# Designing a nanobody against a GFA family protein

The target was a GFA family protein from Actinomycetota.

Target sequence: MSEPFLSVAQCHCTNCKKISGGTGTVNGRVPREAIRVLAGDQLLRTFQPTEGTAKTFCSGCGSNLFGGGWPASKQASVRLSAIDSPVEDKPESHIFVRSAAPWETLPDDGIPRYEVRPSS

Starting nanobody, numbered sequentially along the chain: QVQLVESGGGLVQPGGSLRLSCAASGFTFSYADMGWFRQDPGKEREFVAALSSRDGRTAYADSVKGRFTISRDNAKNTLYLQMNNPKPEDTAVYYCARLYYLGLPLGAVLPVYWGQGTQVTVSS

Computed backbone of the complex, before any changes:
């Protein structure tokens, strides 16, 4: 049937740098219903930035988990770093590179780099 | 390339038992988080059980706790669901899934690959 994610991107935007505490987040897009919270839903906290979509993290361990406006939006972003088992998926693009940290050397990985994001 | 093939479904009487199997190929099974879901006709797939590869942690839907047991045999690349004391409301198509487990202490899962399903019918 298909890939586990609709798309995978590494985001270098200011919000993603702040929530990761590093160079940004690597995100896999999924339909919102694919994410199933089985236990610990009381630990979920949501931050709504002035600009951008809601970000969800775990208050018990600090892990950044979801973005893209989950659970209200039809699609959500899952932070690949939050997955406990090895993830084989890799970014297909770098987005918001105009905001990439000055201390970061962007990898020479051959995938598209977008100042903001690809059109569509 | 990822393949999940369920077997062991069929007719079972209330109070009996049935064991479902899921043969996995196309990935390193021992590193994968796995689960079982089920679906009634016309309804969305319902979570049944999950098993973490990292620490062996399990999660169960409240409706099956104490009756169903998820387990795995990494040498055989096989996931199991032991269904004890089944009830008529357990009648469904049961799906094996490879999933991602997210963030301790949170118990969230993301199913990423599905099998074809096996029918379980609990009579009477």
């Amino acid at each position: 049937m298909s890939e586990p994610f609709l798309s995978v991107a590494q985001c270098h935007c200011t919000n993603c740098k702040k929530i990761s505490g590093g160079t940004g987040t690597v995100n896999g897009r999924v339909p919102r219903e694919a994410i199933r919270v089985l236990a610990g839903d009381q630990l979920l906290r949501t931050f709504q930035p002035t600009e951008g979509t809601a970000k969800t993290f775990c208050s018990g361990c600090g892990s950044n988990l979801f973005g893209g406006g989950w659970p209200a939006s039809k699609q959500a972003s899952v932070r690949l770093s939050a997955i406990d088992s090895p993830v084989e998926d890799k970014p297909e693009s770098h987005i918001f590179v105009r905001s990439a940290a000055p201390w970061e050397t962007l990898p020479d990985d051959g995938i598209p780099r977008y100042e903001v994001r690809p059109s569509s | 390339q990822v393949q999940l093939v369920e077997s062991g479904g069929g007719l079972v009487q209330p109070g009996g038992s049935l064991r479902l199997s899921c043969a996995a190929s196309g990935f390193t099974f021992s590193y994968a988080d796995m689960g079982w879901f089920r679906q009634d006709p016309g309804k969305e797939r319902e979570f049944v059980a999950a098993l973490s590869s990292r620490d062996g942690r399990t999660a169960y839907a409240d409706s099956v706790k104490g009756r169903f047991t998820i387990s795995r045999d990494n040498a055989k690349n096989t996931l199991y669901l032991q269904m004890n004391n089944p009830k008529p409301e357990d009648t469904a198509v049961y799906y094996c899934a490879r999933l991602y487990y997210l963030g301790l202490p949170l118990g969230a899962v993301l199913p990423v690959y599905w099998g074809q399903g096996t029918q379980v019918t609990v009579s009477s």

All structures and binding outcomes here were computed, not measured.

## Trial 1: A108V/V109I

In the model, A108V/V109I rendered the binder stickier toward the target. Both positions lay in the binder's CDR3 loop. Ala108 had rested on target Val37, and the larger valine also reached Phe66. Ile109, like the valine before it, packed on target Arg36 and Leu38 and formed a backbone hydrogen bond with Arg36. Extra nonpolar contact may have outweighed the loss of a salt bridge from binder Arg54 to target Asp84. This design became the parent, the best so far and the base for further substitutions.

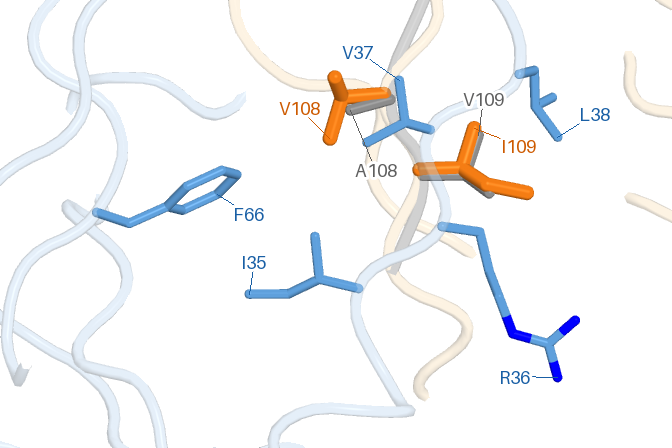
A108V/V109I near target Arg36, Val37, Leu38 and Phe66, with old side chains gray, new ones orange and target residues blue. These views use one predicted model apiece and draw its polar contacts as dashes; only those that persist from model to model count as bonds in the text.

## Trial 2: Y101F/L102A/P105F

The Y101F/L102A/P105F variant was expected to bind less tightly than the parent. In CDR3, Phe101 kept the backbone bond to target Asp84 and added packing there. However, Ala102 only grazed target Ala82, where leucine had packed, and Phe105 merely brushed target Leu43, whereas proline had rested on Leu43 and Cys61. Weaker packing at these two sites was a plausible cause, and the parent was kept.

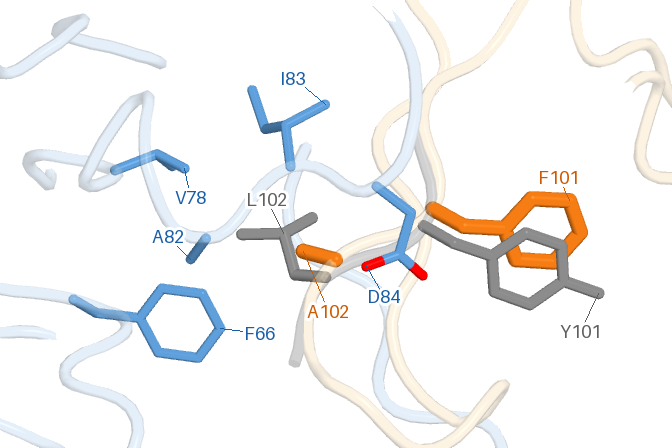
Y101F and L102A near target Phe66, Ala82, Ile83 and Asp84.

## Trial 3: Y101L/I109T

The Y101L/I109T substitutions were predicted to reduce affinity. Both binder positions kept their backbone bonds, to target Asp84 and Arg36 respectively. The smaller, more polar Thr109 still touched target Leu38 but no longer packed on Arg36, and the salt bridge from binder Arg98 to target Glu88 disappeared. Preserving the backbone bonds was evidently not enough, and the variant was dropped.

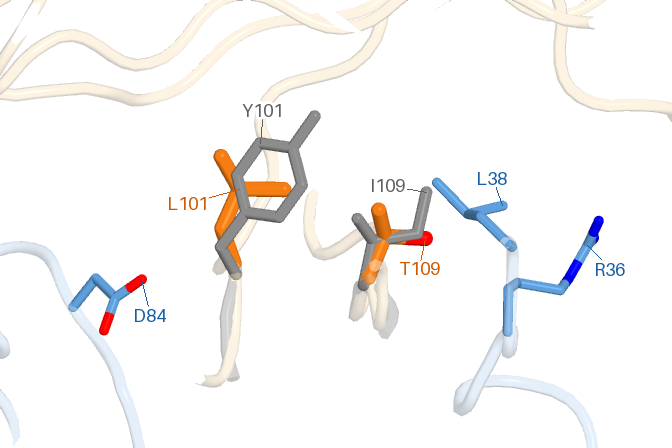
Y101L/I109T near target Arg36, Leu38 and Asp84.

## Trial 4: D33Y/R98G/L106V

Within the binder, D33Y/R98G/L106V decreased predicted affinity. In CDR1, Tyr33 packed on target Ser85 in place of the aspartate's hydrogen bond. In CDR3, Gly98 gave up the salt bridge to target Glu88. Leu106 had covered target Gly40, Leu43, Leu44, Cys58 and Leu65, and the shorter valine missed Leu65. Any of these losses could have mattered, and the parent stayed.

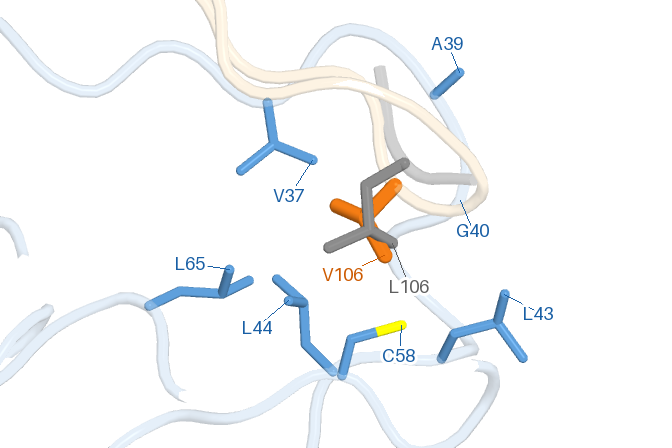
L106V near target Gly40, Leu43, Leu44, Cys58 and Leu65.

## Trial 5: L110F/P111S

Here L110F/P111S was examined, and predicted binding was greatly diminished. Binder Leu110 had packed on target Phe5, Val30 and Ala34, whereas phenylalanine lay against Ala34, Ile35, Val78 and Ile83. Ser111 gained a backbone bond to target Ala34, which proline had only skimmed, while binder Ile109 stopped packing on Arg36. A rigid ring may have fitted this nonpolar patch poorly, though the contacts did not explain so large a drop. The pair was discarded.

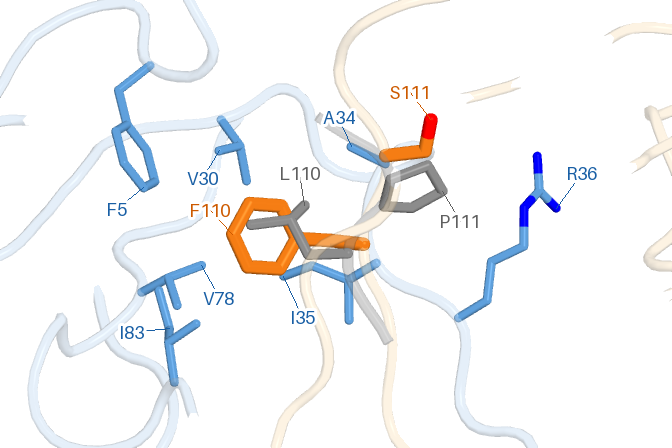
L110F/P111S near target Phe5, Val30, Ala34, Ile35, Val78 and Ile83.

## Trial 6: R98K/L110I

The modelled interface of R98K/L110I was about as good as the parent's. Binder Lys98 did not maintain the salt bridge to target Glu88, which instead accepted a hydrogen bond from binder Thr28. Ile110 kept target Ala34 but traded Phe5 and Val30 for Ile35 and Val78. This suggested that the salt bridge was replaceable and that the patch tolerated another aliphatic side chain. The parent was retained.

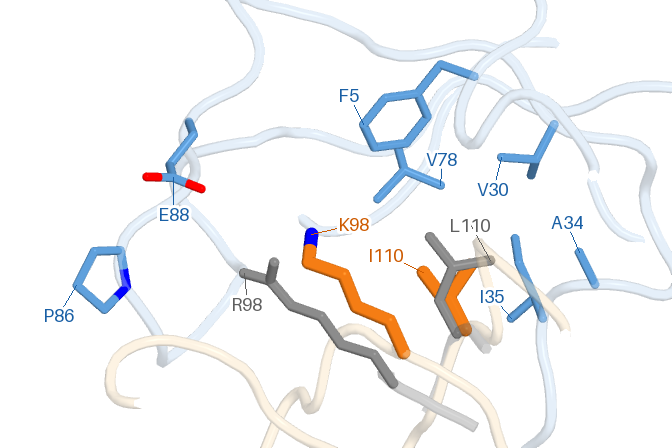
R98K/L110I near target Ala34, Ile35, Val78 and Glu88.

## Trial 7: P105V/L106N/I109W

In the prediction, P105V/L106N/I109W left the binder far less sticky. Binder Pro105 and Leu106 had covered the target surface around Leu43 and Cys58, and Ile109 had lain on Arg36 and Leu38. The variant could not be placed reliably, so its contacts were unknown. A polar amide on a greasy surface and a bulky tryptophan against the strand were both possible liabilities. The substitutions were not kept.

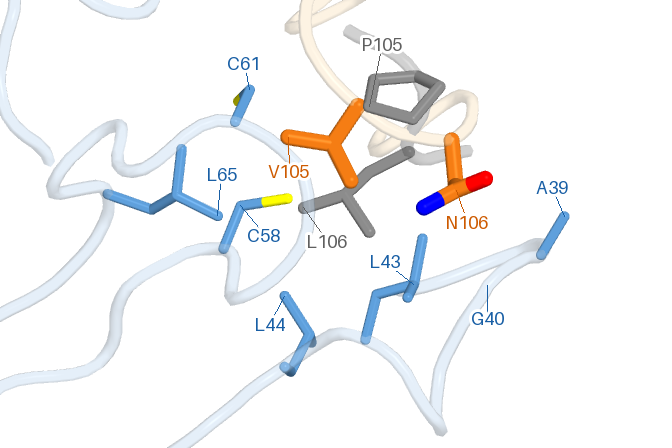
P105V and L106N near target Leu43, Leu44, Cys58, Cys61 and Leu65.

## Trial 8: Y101G/L106V/Y113D

The Y101G/L106V/Y113D variant was expected to hold the target less tightly than the parent. Binder Gly101 still made the backbone bond to target Asp84, but Val106 had no stable contact with the patch that leucine had covered. At the end of CDR3, Asp113 exchanged tyrosine's packing on target Pro4 for a hydrogen bond to Ser2. That bond probably could not repay the lost nonpolar contact, and the parent stood.

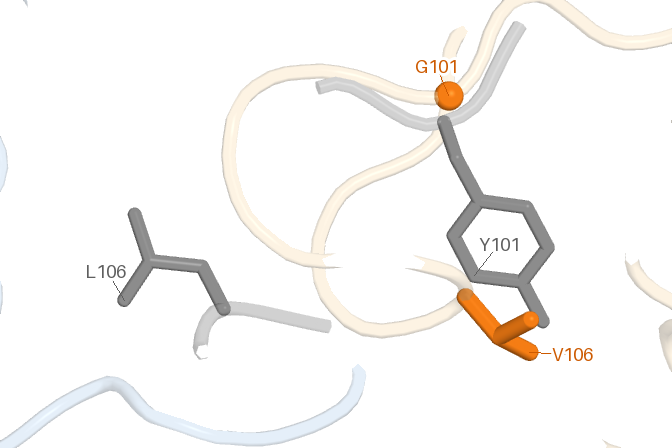
Y101G and L106V, with the old binder laid onto the new pose and no target residue close enough to draw.

## Trial 9: Y100V/L106R

The Y100V/L106R substitutions sharply reduced predicted affinity. Binder Tyr100 had spanned target Phe5, Ile83 and Val87, a reach that valine would struggle to match, and Arg106 introduced a charge where leucine had met nonpolar residues. No trustworthy pose emerged, so both explanations remained inferences. The variant was set aside.

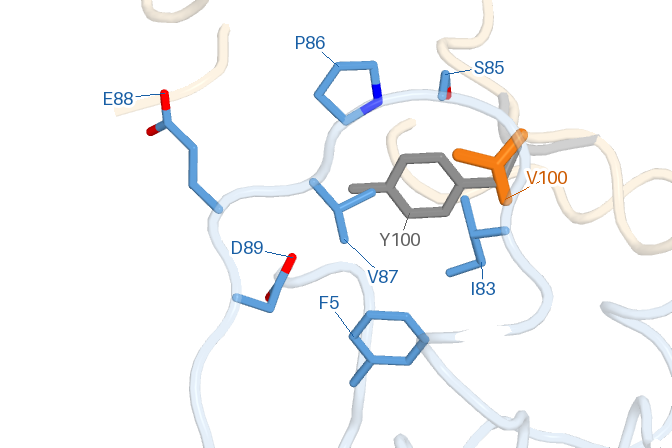
Y100V near target Phe5, Ile83 and Val87.

## Trial 10: L102F/I109H

In the binder's CDR3, L102F/I109H lowered expected affinity. Phe102 extended leucine's contact with target Ala82 to Phe66, Val78 and Ile83. His109 kept the backbone bond to target Arg36 and the contact with Leu38 but, like threonine earlier, lost packing on Arg36. Either the polar ring suited the strand poorly or phenylalanine crowded its site, since broader contact need not mean a better fit. The parent remained.

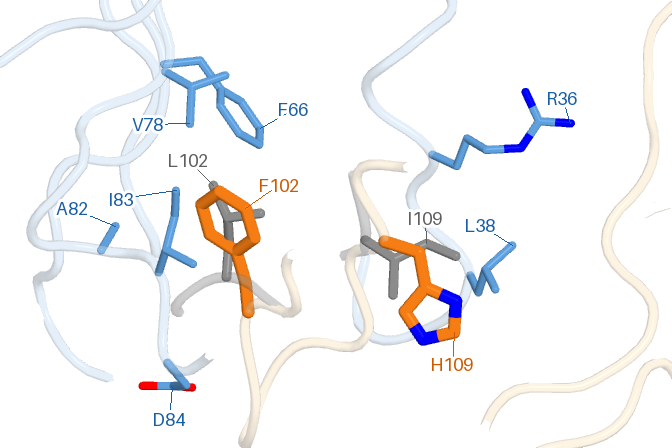
L102F/I109H near target Arg36, Leu38, Phe66, Val78, Ala82 and Ile83.

## Trial 11: G103I/L106R/I109V

This trial examined G103I/L106R/I109V, and modelled binding was diminished. Binder Ile103 preserved glycine's backbone bond to target Ala82 and added packing on Leu65 and Ala82, while Val109 made the same contacts as isoleucine. Arg106 left the nonpolar patch and only brushed target Leu38 and Ala39. That uncompensated loss was the likeliest cause, and the variant was not carried forward.

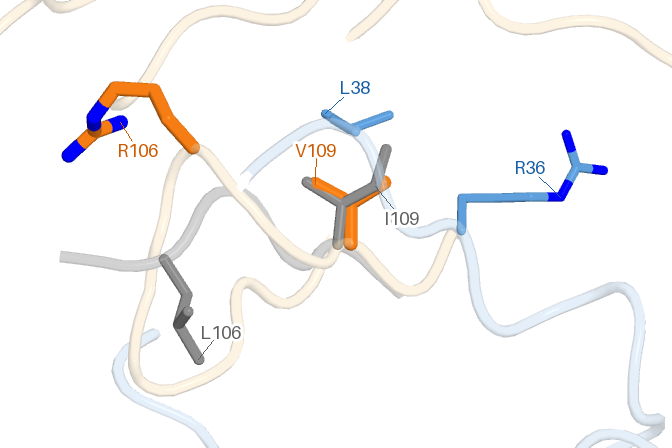
L106R and I109V near target Arg36 and Leu38, with the old binder laid onto the new pose.

## Trial 12: L102I/L110D/V112P

The predicted interface of L102I/L110D/V112P was worse than the parent's. Binder Ile102 moved from target Ala82 to Phe66 and Ile83, and Pro112 added target Glu3 to valine's contact with Pro4. Asp110 formed a salt bridge with target Arg36 and a backbone bond with Ala34, but abandoned Phe5 and Val30. The pose shifted, and binder Leu106 lost target Leu43 and Leu44. The new polar bonds apparently did not replace the nonpolar packing, so the parent was kept.

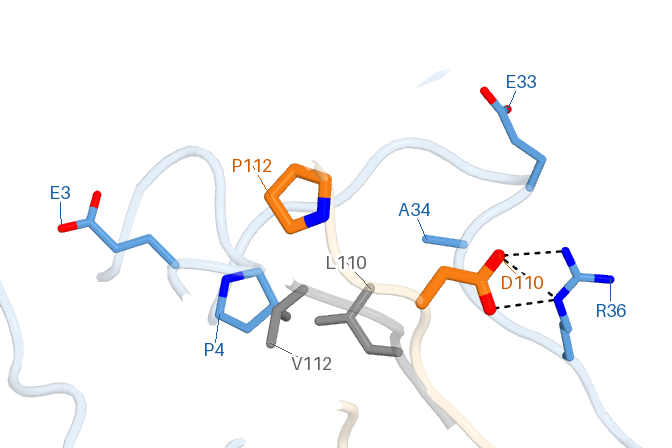
L110D and V112P near target Glu3, Pro4, Ala34 and Arg36, with the old binder laid onto the new pose.

## Trial 13: F27Y/R98N/G103Y

As modelled, F27Y/R98N/G103Y made the binder less sticky. Binder Tyr27, in CDR1, lost phenylalanine's glancing contact with target Glu88, and Asn98 lost the salt bridge to it. Tyr103 packed on target Asp84 and hydrogen bonded to it through the backbone, replacing glycine's bond to Ala82. Binder Leu106 also slipped off target Leu65. No single cause stood out, and the variant was dropped.

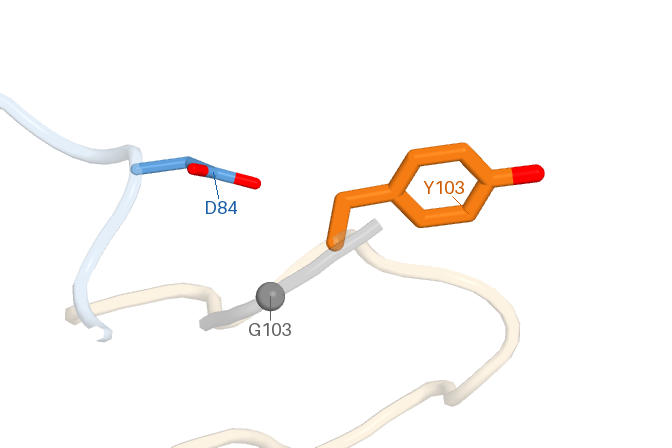
G103Y near target Asp84, with the old binder laid onto the new pose.

## Trial 14: Y101M/P111I

The Y101M/P111I variant was expected to bind more tightly than the parent. Binder Met101 kept the backbone bond to target Asp84, as had every replacement there. Pro111 had hardly touched the target, whereas isoleucine packed on Arg36 and formed a backbone bond with Ala34. Removing proline frees a backbone NH, but serine had made this bond in an unfavorable variant, so the nonpolar side chain may also have mattered. Binder Tyr31 gained contact with target Glu88 as Arg98 lost its salt bridge. This design became the parent.

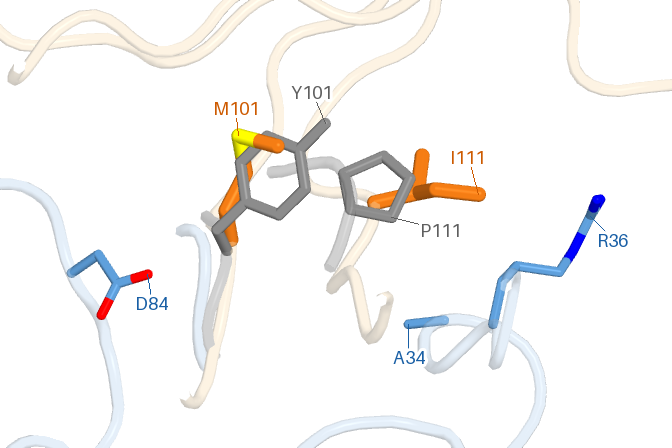
Y101M/P111I near target Ala34, Arg36 and Asp84.

## Trial 15: L102I/G103E/L106G

The L102I/G103E/L106G substitutions enhanced predicted affinity. Binder Ile102 packed on target Phe66, Ala82 and Ile83, as leucine had in this parent. Glu103 traded the backbone bond to target Ala82 for a backbone bond and packing with Asp84, despite their like charges. Gly106 surrendered leucine's extensive packing.

The pose shifted: binder Gly107 lost its backbone bonds to target Leu38 and Ala39, and Val108 left Val37, while Tyr100 and Met101 gained hydrogen bonds to target Asp89 and Ser85 respectively. Glycine's flexibility may have let CDR3 settle into an arrangement that no longer needed Leu106. All three substitutions were carried forward.

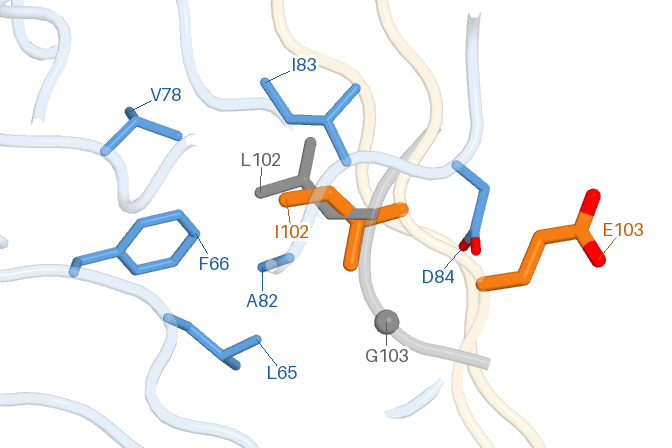
L102I and G103E near target Phe66, Ala82, Ile83 and Asp84.

## Trial 16: Y31T/S53A/G106S

Within the binder, Y31T/S53A/G106S increased predicted affinity. Tyr31 had packed on target Pro86 and Glu88, while threonine only grazed Pro86. Position 53, in CDR2, had no lasting contact before or after, and Ser106, like glycine, only skimmed target Ala39, Gly40 and Leu43. Binder Tyr100 lost its bond to target Asp89. The contacts did not explain the gain, but this design became the parent.

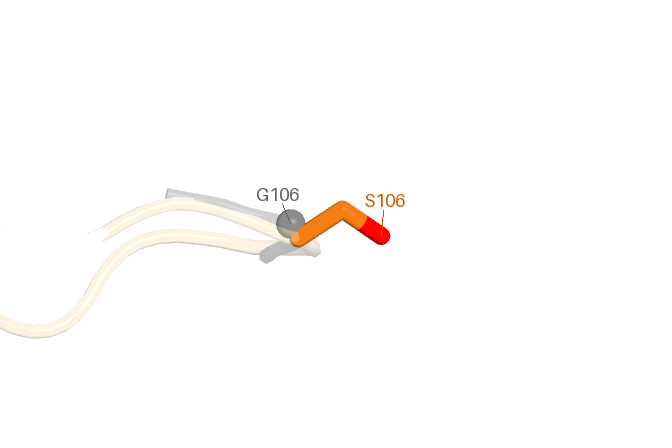
G106S, with no target residue close enough to draw.

## Trial 17: I102L/L104I/I111L

Here I102L/L104I/I111L was examined, and computed binding was greatly diminished. Binder Leu102 touched the same residues as isoleucine, and Ile104 added target Gly40 to leucine's contacts with Cys58 and Leu65. Ile111, which by now packed on target Ile35 and Val78, gave way to a leucine lying on Pro4, Phe5, Val30 and Ala34. Binder Tyr100 lost target Phe5, possibly displaced by that leucine. Each swap only moved a branch point, so shape appeared to matter as well as hydrophobicity. The parent was kept.

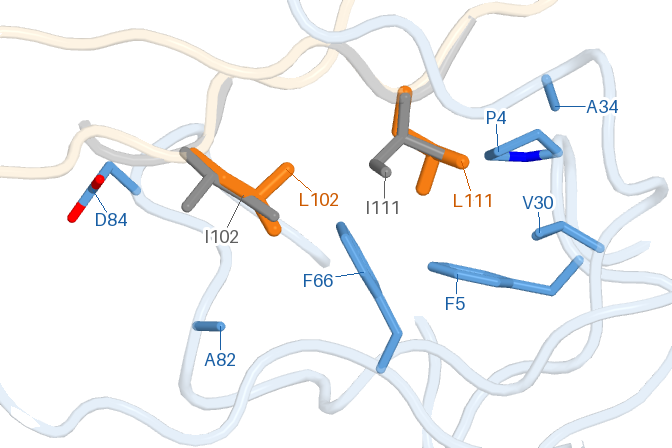
I102L and I111L near target Pro4, Phe5, Val30, Ala34, Phe66 and Ala82.

## The final design

The best design came from trial 16 and carried Y31T/S53A/Y101M/L102I/G103E/L106S/A108V/V109I/P111I. It was predicted to bind far better than the start, with a confidently modelled interface.

Final sequence: QVQLVESGGGLVQPGGSLRLSCAASGFTFSTADMGWFRQDPGKEREFVAALSARDGRTAYADSVKGRFTISRDNAKNTLYLQMNNPKPEDTAVYYCARLYMIELPSGVILIVYWGQGTQVTVSS

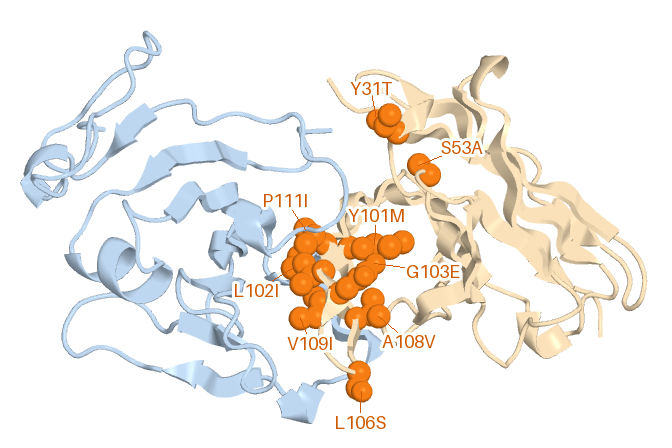
The final complex, with the target pale blue, the binder pale orange and side chains that differ from the start as orange spheres.

## What this target wants

The predictions favored a largely nonpolar CDR3 paired through its backbone with the target's Ala34 to Ala39 stretch. In the final design, binder Val108 bonded to Leu38 and Ala39, Leu110 to Arg36, and Val112 to Ala34, each one binder position later than in the earlier pairing. Between them, branched aliphatic side chains were favored: Ile109 on target Val37, Leu44 and Phe66, and Ile111 on Ile35 and Val78.

The favored designs also kept the aromatic Tyr100 over target Phe5, Ile83 and Val87, an aliphatic residue at 102 against Phe66 and Ala82, and a backbone bond from 101 to Asp84. Binder Leu104 and Pro105 covered target Cys58, Leu65 and Cys61, while Tyr113 lay on the target's N terminus. Position 106 depended on the pose, with leucine favored before the rearrangement and a small residue sufficient afterward.

The predictions disfavored variants with polar or aromatic residues at 109 or 110, valine at 100, arginine or asparagine at 106, or the combined leucine and isoleucine swaps at 102, 104 and 111. Because substitutions always came in groups, these preferences remained inferences. Overall, the models favored well-fitted nonpolar packing and backbone pairing over salt bridges.